Side-chain swaps in an antibody Fv against a DUF2007 protein

The target is a DUF2007 domain-containing protein from Flavobacteriales, possibly just one domain of it. The site consists of two helical stretches and the short C-terminal tail.

Target sequence: MVSNWEIIYKTNNPNDSEIVKSVLKDNGIEVVFVNKMDSMNLHLTNSAFIELHVKPNDLVKARHLITKYSL

Starting Fv: VH: QVQLVQSGAEVKKPGASVKVSCKAFGYTFTDSQLHWVRQAPGQGLEWVGWIFPKFGKTKYAQKFQGRVTMTRDTSISTAYMELSRLRSDDTAVYYCARVSKLDDFSIIDVWGQGTMVTVSS VL: DIQMTQSPSSVSASVGDRVTIACRASQDVDIFVNWYQQRPGKAPQLLIYAASNLHSGVPSRFSGSGSGTDFTLTINSLQPEDFATYYCQQDYALPFTFGGGTKLEIK

Computed backbone of the complex, before any changes:
Amino acid sequence: MVSNWEIIYKTNNPNDSEIVKSVLKDNGIEVVFVNKMDSMNLHLTNSAFIELHVKPNDLVKARHLITKYSL
Amino acid sequence: QVQLVQSGAEVKKPGASVKVSCKAFGYTFTDSQLHWVRQAPGQGLEWVGWIFPKFGKTKYAQKFQGRVTMTRDTSISTAYMELSRLRSDDTAVYYCARVSKLDDFSIIDVWGQGTMVTVSS
Amino acid sequence: DIQMTQSPSSVSASVGDRVTIACRASQDVDIFVNWYQQRPGKAPQLLIYAASNLHSGVPSRFSGSGSGTDFTLTINSLQPEDFATYYCQQDYALPFTFGGGTKLEIK
């Protein structure tokens, strides 16, 4: 359950999500990984994408780190 | 104690390649980003690129894109920077430097001793 | 790329003097500027991180200030070991960039 958390990063590339998660975690930011599948909506397109969520208090720091390391 | 120990000085001719090593001690090598920074004689500091050893992900300064390759061997806690098609203006001391977490900031803190690369005909 | 303009390029001062070194970023970098000291033939050493935080083991005569685009390193009561070259560096965004350096020489 990700309540009161903010999306900071979206990707379809699992390696990119792990790198971002690792950088944020190394900087003391708690990160929740959410894998969303579009297939439950029974559309013609299936896509898997990954969201990384942080607490609101970490949002500015997390955005800065993503910019800082060009993630 | 955290320490980075680099390979020795190199003398190369224009057009050659050089590969500098940086061995890490005193910390978990895969947990910290590692940066390469160079300094031409009598000049300032220039960022070359960044590697995250856990995944091997890299970013390079645009001027080095296509000529620099940064790699690592996690089994021996060693990072490498290879610069190809050397020119005389690549003559510099090349540093590897580790990011440390200071308060809640990630800061380039621990530097290797530097490796002098001289490119001359 | 974010350009860091450092001034002066050199300073001649005496032991006991107060020295101020300025650094200007070409765009807003918040507080994300660090200061390094480099003695001849040695690797740079961190002095100040995130504009104003004194790194462990650095004497209290060093201080930093600024945010946005304008940053200052101050050395109060210079000591003989402070004669070196000083660099500001932004770590707001890649590529990380350094000021051109300020060489502090004994008068």

The structures and effects on binding described here are all computed predictions, not measurements. Numbering runs sequentially along each chain, with no antibody scheme. Binder residues are labelled VH or VL, and unlabelled residues belong to the target. Each variant is compared with the template, the best design so far, which is initially the starting Fv.

Glutamate in place of VL Asp91 ranks about the same. The aspartate, in CDR-L3, lies against Lys68 and forms a salt bridge with it. Glutamate keeps both contacts and adds a backbone hydrogen bond, so either acid seems to suit this lysine. The template keeps aspartate.

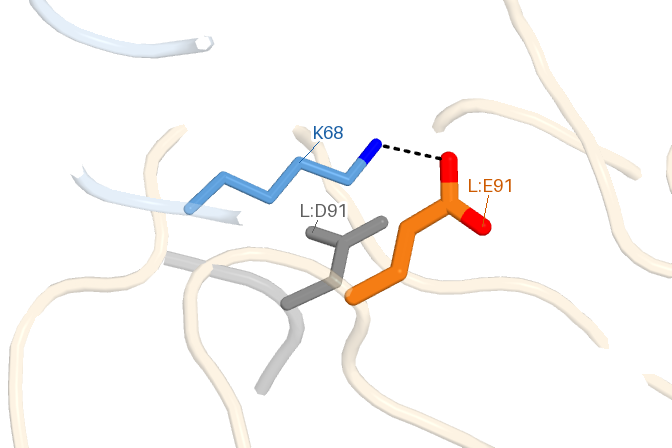
Glutamate in place of VL Asp91 beside Lys68, with the old side chain gray, the new one orange and the target blue. Throughout, dashed lines are the polar contacts of just the one model drawn; the text goes by what most predictions agree on, which may be fewer bonds.

Lysine in place of VH Ser106 ranks lower. This CDR-H3 serine hydrogen-bonds to Asn27 and makes a backbone hydrogen bond with Lys68. The variant cannot be placed reliably on the target, so its contacts are unknown. A long, positive side chain may fit poorly so near Lys68, and serine stays.

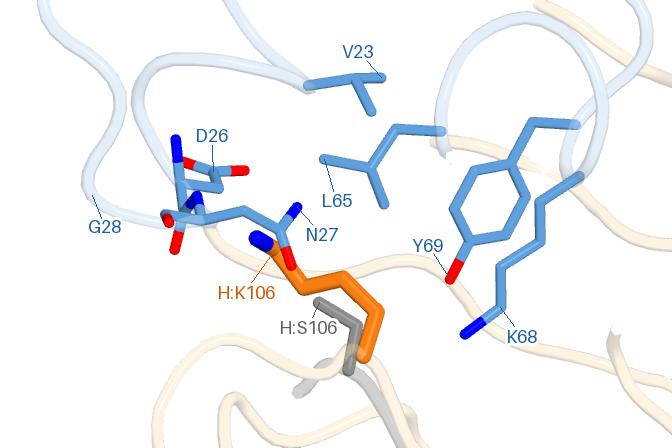
Lysine in place of VH Ser106, laid onto the template's pose, with target residues including Asp26, Asn27, Lys68 and Tyr69.

Glutamate in place of VH Val99 ranks far higher. Valine, in CDR-H3, only grazes Tyr69, whereas glutamate rests against the tyrosine and hydrogen-bonds to it. Extra reach and a polar tip probably explain the gain, which comes despite the loss of the bond between VH Ser106 and Asn27. This variant becomes the template.

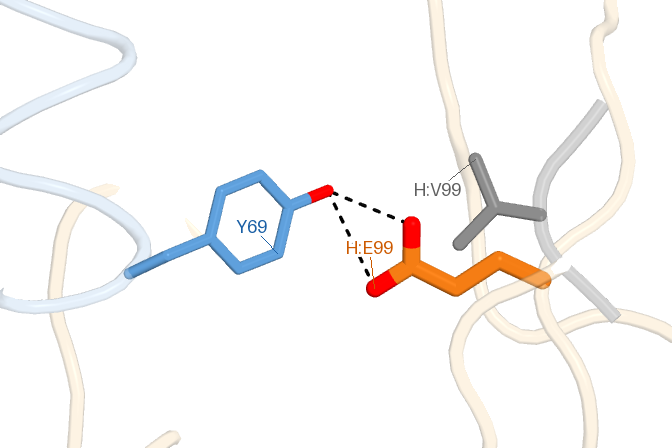
Glutamate in place of VH Val99, with Tyr69.

Phenylalanine in place of VH Gln33 is expected to help. The CDR-H1 glutamine contacts only Tyr69, while the ring also reaches Ile19 and Val23, plausibly covering this hydrophobic patch better than an amide can. Neighbours adjust too: VH Trp50 picks up Leu71, and VH Phe55 trades Ser22 for Asn15. The swap joins VH Glu99 in the template.

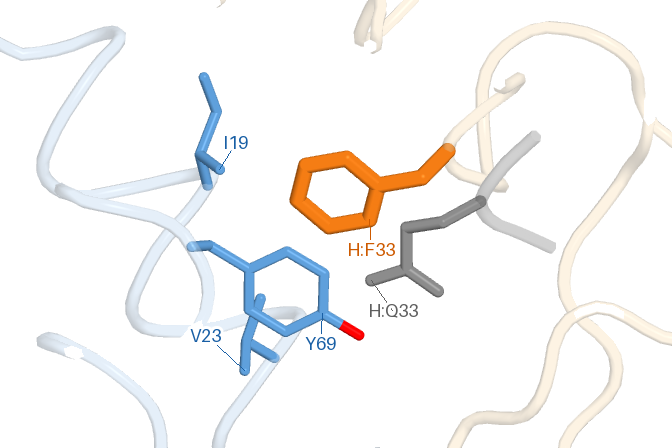
Phenylalanine in place of VH Gln33, with Ile19, Val23 and Tyr69.

With alanine in place of VL Tyr92, the ranking is essentially unchanged. Tyrosine leans on His64 and makes a backbone hydrogen bond to it, while alanine only brushes His64, Thr67 and Lys68. A backbone bond between VL Leu94 and Lys68 also goes. These contacts appear dispensable, but the swap is not carried forward.

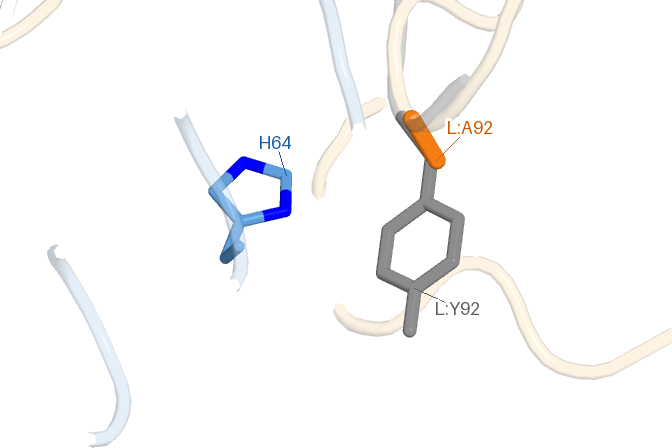
Alanine in place of VL Tyr92, with His64.

Serine in place of VH Phe55 is expected to hurt badly. The CDR-H2 ring spans Asn15, Glu18 and Ile19, and serine retains only Ile19. VH Phe33 loses its own contact with Ile19 as well. New polar contacts elsewhere, including a salt bridge from VH Asp104 to Lys61, do not compensate, suggesting that broad coverage of this helix matters. Phenylalanine stays.

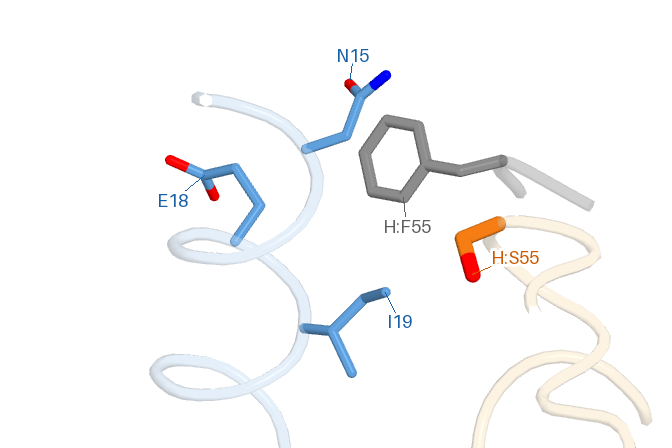
Serine in place of VH Phe55, with Asn15, Glu18 and Ile19.

Glycine in place of VH Glu99 ranks far lower. Both the hydrogen bond and the packing against Tyr69 disappear, and glycine makes no lasting contact of its own. It may also loosen the loop. The template keeps glutamate.

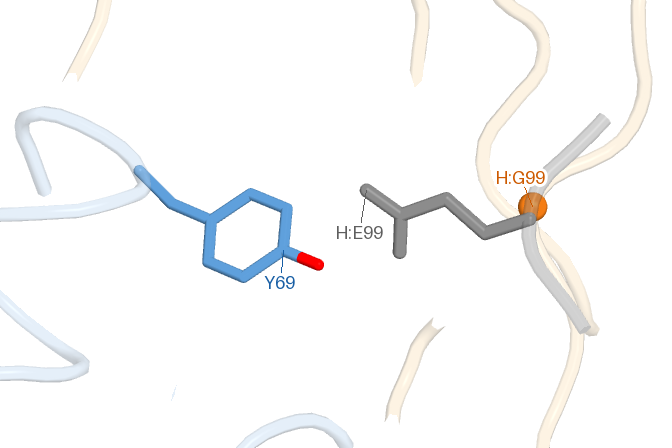
Glycine in place of VH Glu99, with Tyr69.

Asparagine in place of VH Lys101 ranks level with the template and is not adopted. Both side chains rest against Asp26, so a positive charge seems unnecessary here despite the acidic neighbour. Elsewhere, VH Ser106 gains a backbone hydrogen bond to Asn27 and VL Asp91 loses its salt bridge, changes that may offset each other.

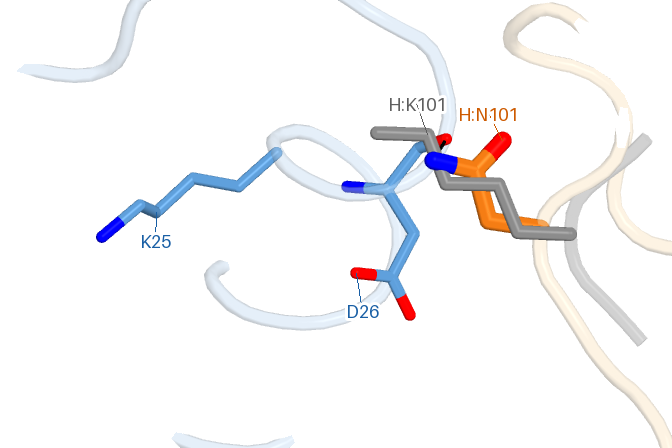
Asparagine in place of VH Lys101, with Lys25 and Asp26.

Tyrosine in place of VH Phe105 is expected to make little difference. The original CDR-H3 ring skims Asn27, and tyrosine skims both Asp26 and Asn27. The added hydroxyl finds no evident partner, and the template stands.

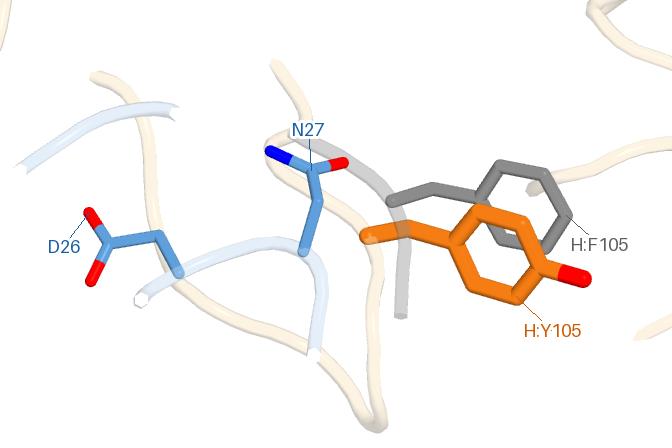
Tyrosine in place of VH Phe105, with Asp26 and Asn27.

Leucine in place of VL Phe32 ranks about the same. Phenylalanine, in CDR-L1, sits against His64, which leucine hardly reaches. Lys68 meanwhile loses its contacts with VL Asp91 and gains one with VL Leu94. Close packing at His64 again seems to count for little. The template is unchanged.

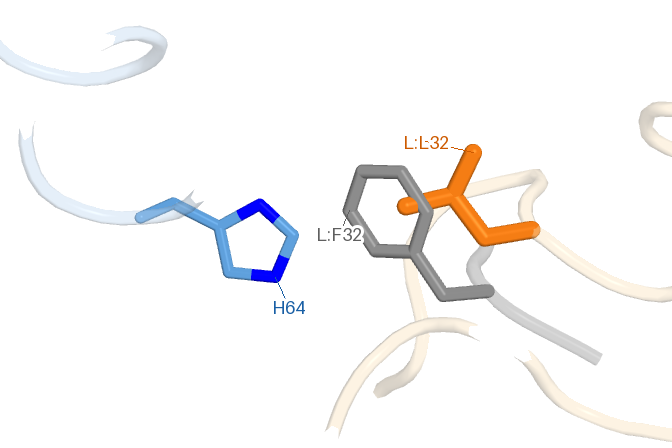
Leucine in place of VL Phe32, with His64.

Histidine in place of VL Phe96 is predicted to be neutral. Either ring lies against Lys68, although the variant loses the backbone bond from VL Leu94 to that lysine. A more polar ring is apparently tolerated at this CDR-L3 position, but phenylalanine remains.

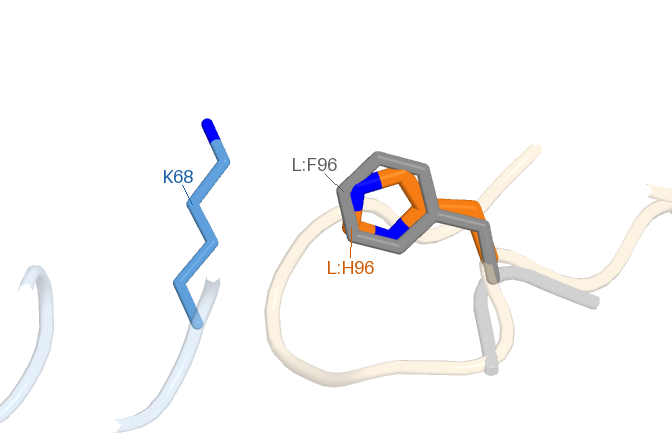
Histidine in place of VL Phe96, with Lys68.

Isoleucine in place of VH Ser106 ranks far lower. In the current template, serine hydrogen-bonds to Asn27. Isoleucine has no hydroxyl and contacts Asp26 instead, while VH Asp104 also loses touch with Asn27. Together with the lysine result, this suggests a need for something small and polar, and serine is retained.

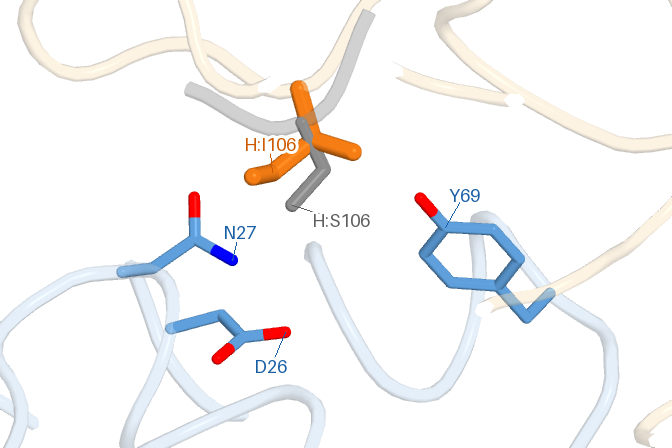
Isoleucine in place of VH Ser106, with Asp26, Asn27 and Tyr69.

Glutamine in place of VL Asp91 is expected to hurt. It still lies against Lys68 and adds a backbone hydrogen bond, but cannot form the salt bridge. Since the similarly sized glutamate is tolerated, charge is the likely difference. Other variants lose this bridge without penalty while keeping the acid, so nearby negative charge may matter more than one exact pairing. Aspartate stays.

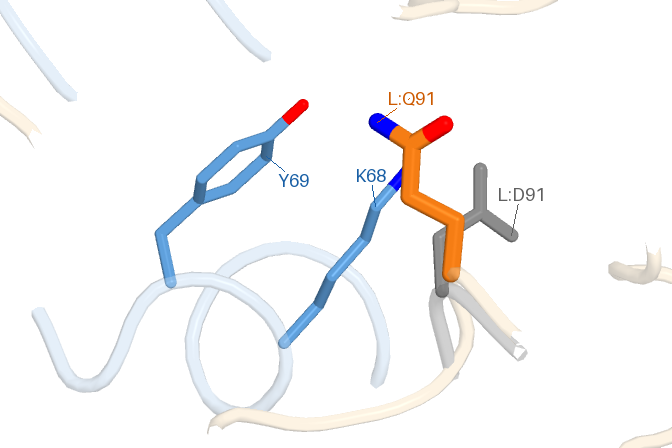
Glutamine in place of VL Asp91, with Lys68 and Tyr69.

Aspartate in place of VL Phe96 ranks lower and is set aside. The ring's contact with Lys68 is lost, and the short acid finds no stable partner despite its complementary charge. Given the histidine result, this position probably supplies a flat surface for the lysine to lie against.

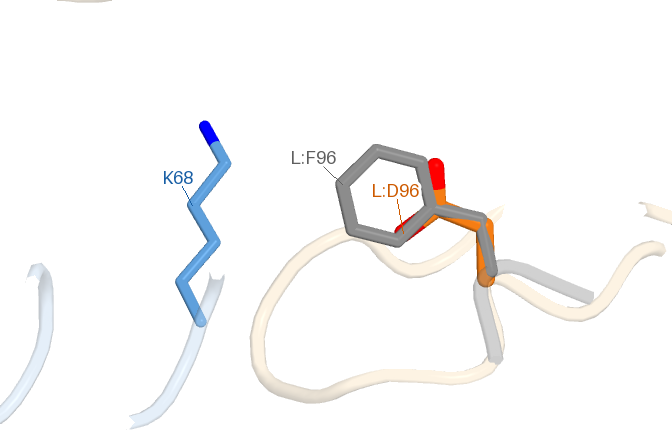
Aspartate in place of VL Phe96, with Lys68.

With methionine in place of VH Glu99, the design ranks lower. Methionine preserves the packing against Tyr69 but not the hydrogen bond, and VL Asp91 disengages from Lys68. The drop is smaller than with glycine. Alongside the valine comparison, that suggests both reach and hydrogen bonding contribute. Glutamate remains.

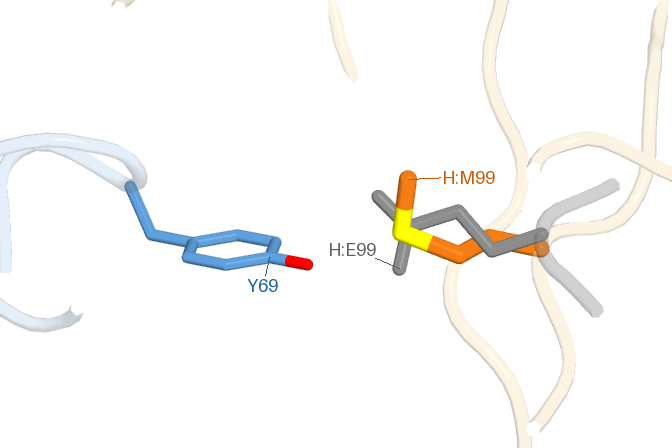
Methionine in place of VH Glu99, with Tyr69.

Valine in place of VH Trp50 is expected to hurt. The CDR-H2 tryptophan hydrogen-bonds to the backbone of Tyr69 and covers both Tyr69 and Leu71. Valine holds no consistent contact, probably because it is short and lacks the indole's hydrogen-bond donor. Several neighbouring contacts also shift, and the template keeps tryptophan.

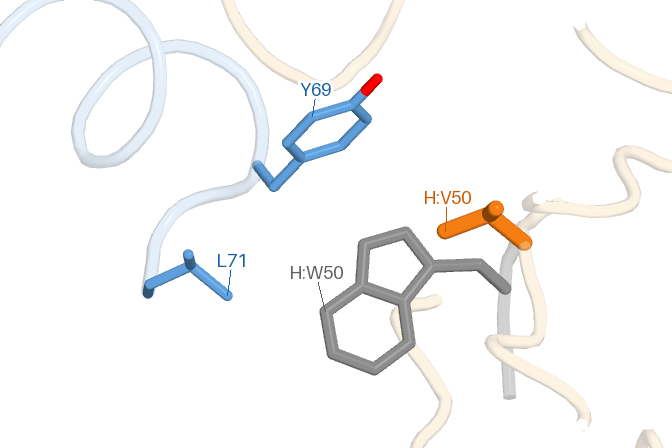
Valine in place of VH Trp50, with Tyr69 and Leu71.

Leucine in place of VH Phe52 ranks higher. Phenylalanine presses against Ile19, whereas leucine only grazes Ile19 and Val23, so its own contacts do not explain the gain. The smaller CDR-H2 side chain may let the interface settle differently. VH Asp104 gains a salt bridge to Lys61, VL Leu94 reaches Ser70, and VH Phe55 trades Asn15 for Ser22, though VH Phe33 loses Ile19. This variant becomes the template.

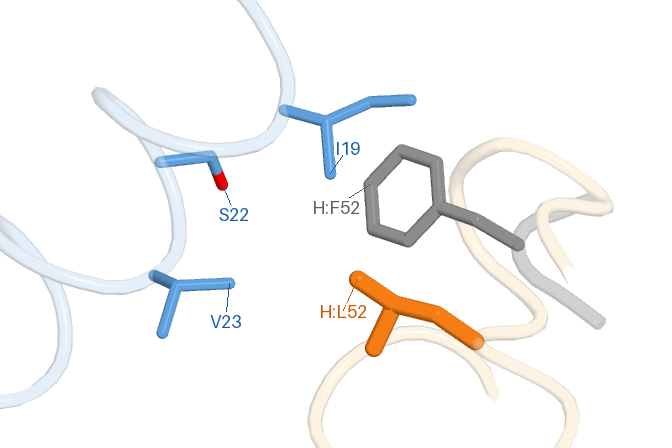
Leucine in place of VH Phe52, with Ile19, Ser22 and Val23.

The best design overall carries VH Phe33, VH Leu52 and VH Glu99, with VL unchanged. It ranks far higher than the start, and its interface is predicted with confidence.

Final Fv: VH: QVQLVQSGAEVKKPGASVKVSCKAFGYTFTDSFLHWVRQAPGQGLEWVGWILPKFGKTKYAQKFQGRVTMTRDTSISTAYMELSRLRSDDTAVYYCARESKLDDFSIIDVWGQGTMVTVSS VL: DIQMTQSPSSVSASVGDRVTIACRASQDVDIFVNWYQQRPGKAPQLLIYAASNLHSGVPSRFSGSGSGTDFTLTINSLQPEDFATYYCQQDYALPFTFGGGTKLEIK

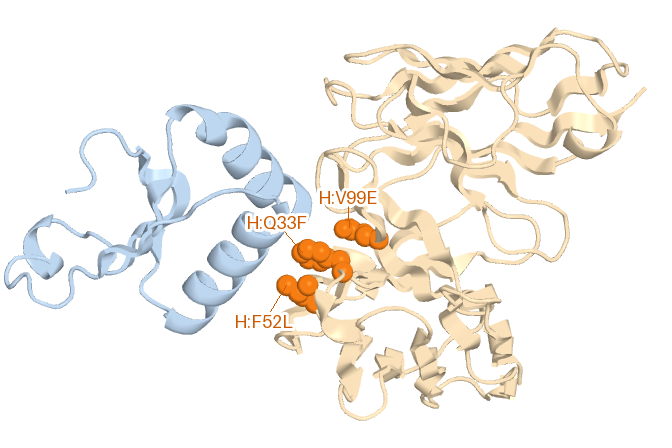
The whole final complex, with the target pale blue, the binder pale orange and the side chains that differ from the start as orange spheres.

The predictions favor a binder that surrounds Tyr69, with a long hydrogen-bond acceptor at VH 99, tryptophan at VH 50 and a hydrophobic ring at VH 33 that also reaches Val23. Along the Ile19 helix, they favor a large ring at VH 55, and leucine over phenylalanine at VH 52. Lys68 is best met by an acid at VL 91 and a ring at VL 96, while VH 106 appears to need a small polar residue.

VH 101, VH 105, VL 32 and VL 92 tolerate the swaps tried. The changes expected to hurt are shrinking the aromatics at VH 50 or VH 55, giving up the hydrogen bond at VH 99, adding bulk at VH 106, neutralizing VL 91, and trading the ring at VL 96 for a short acid.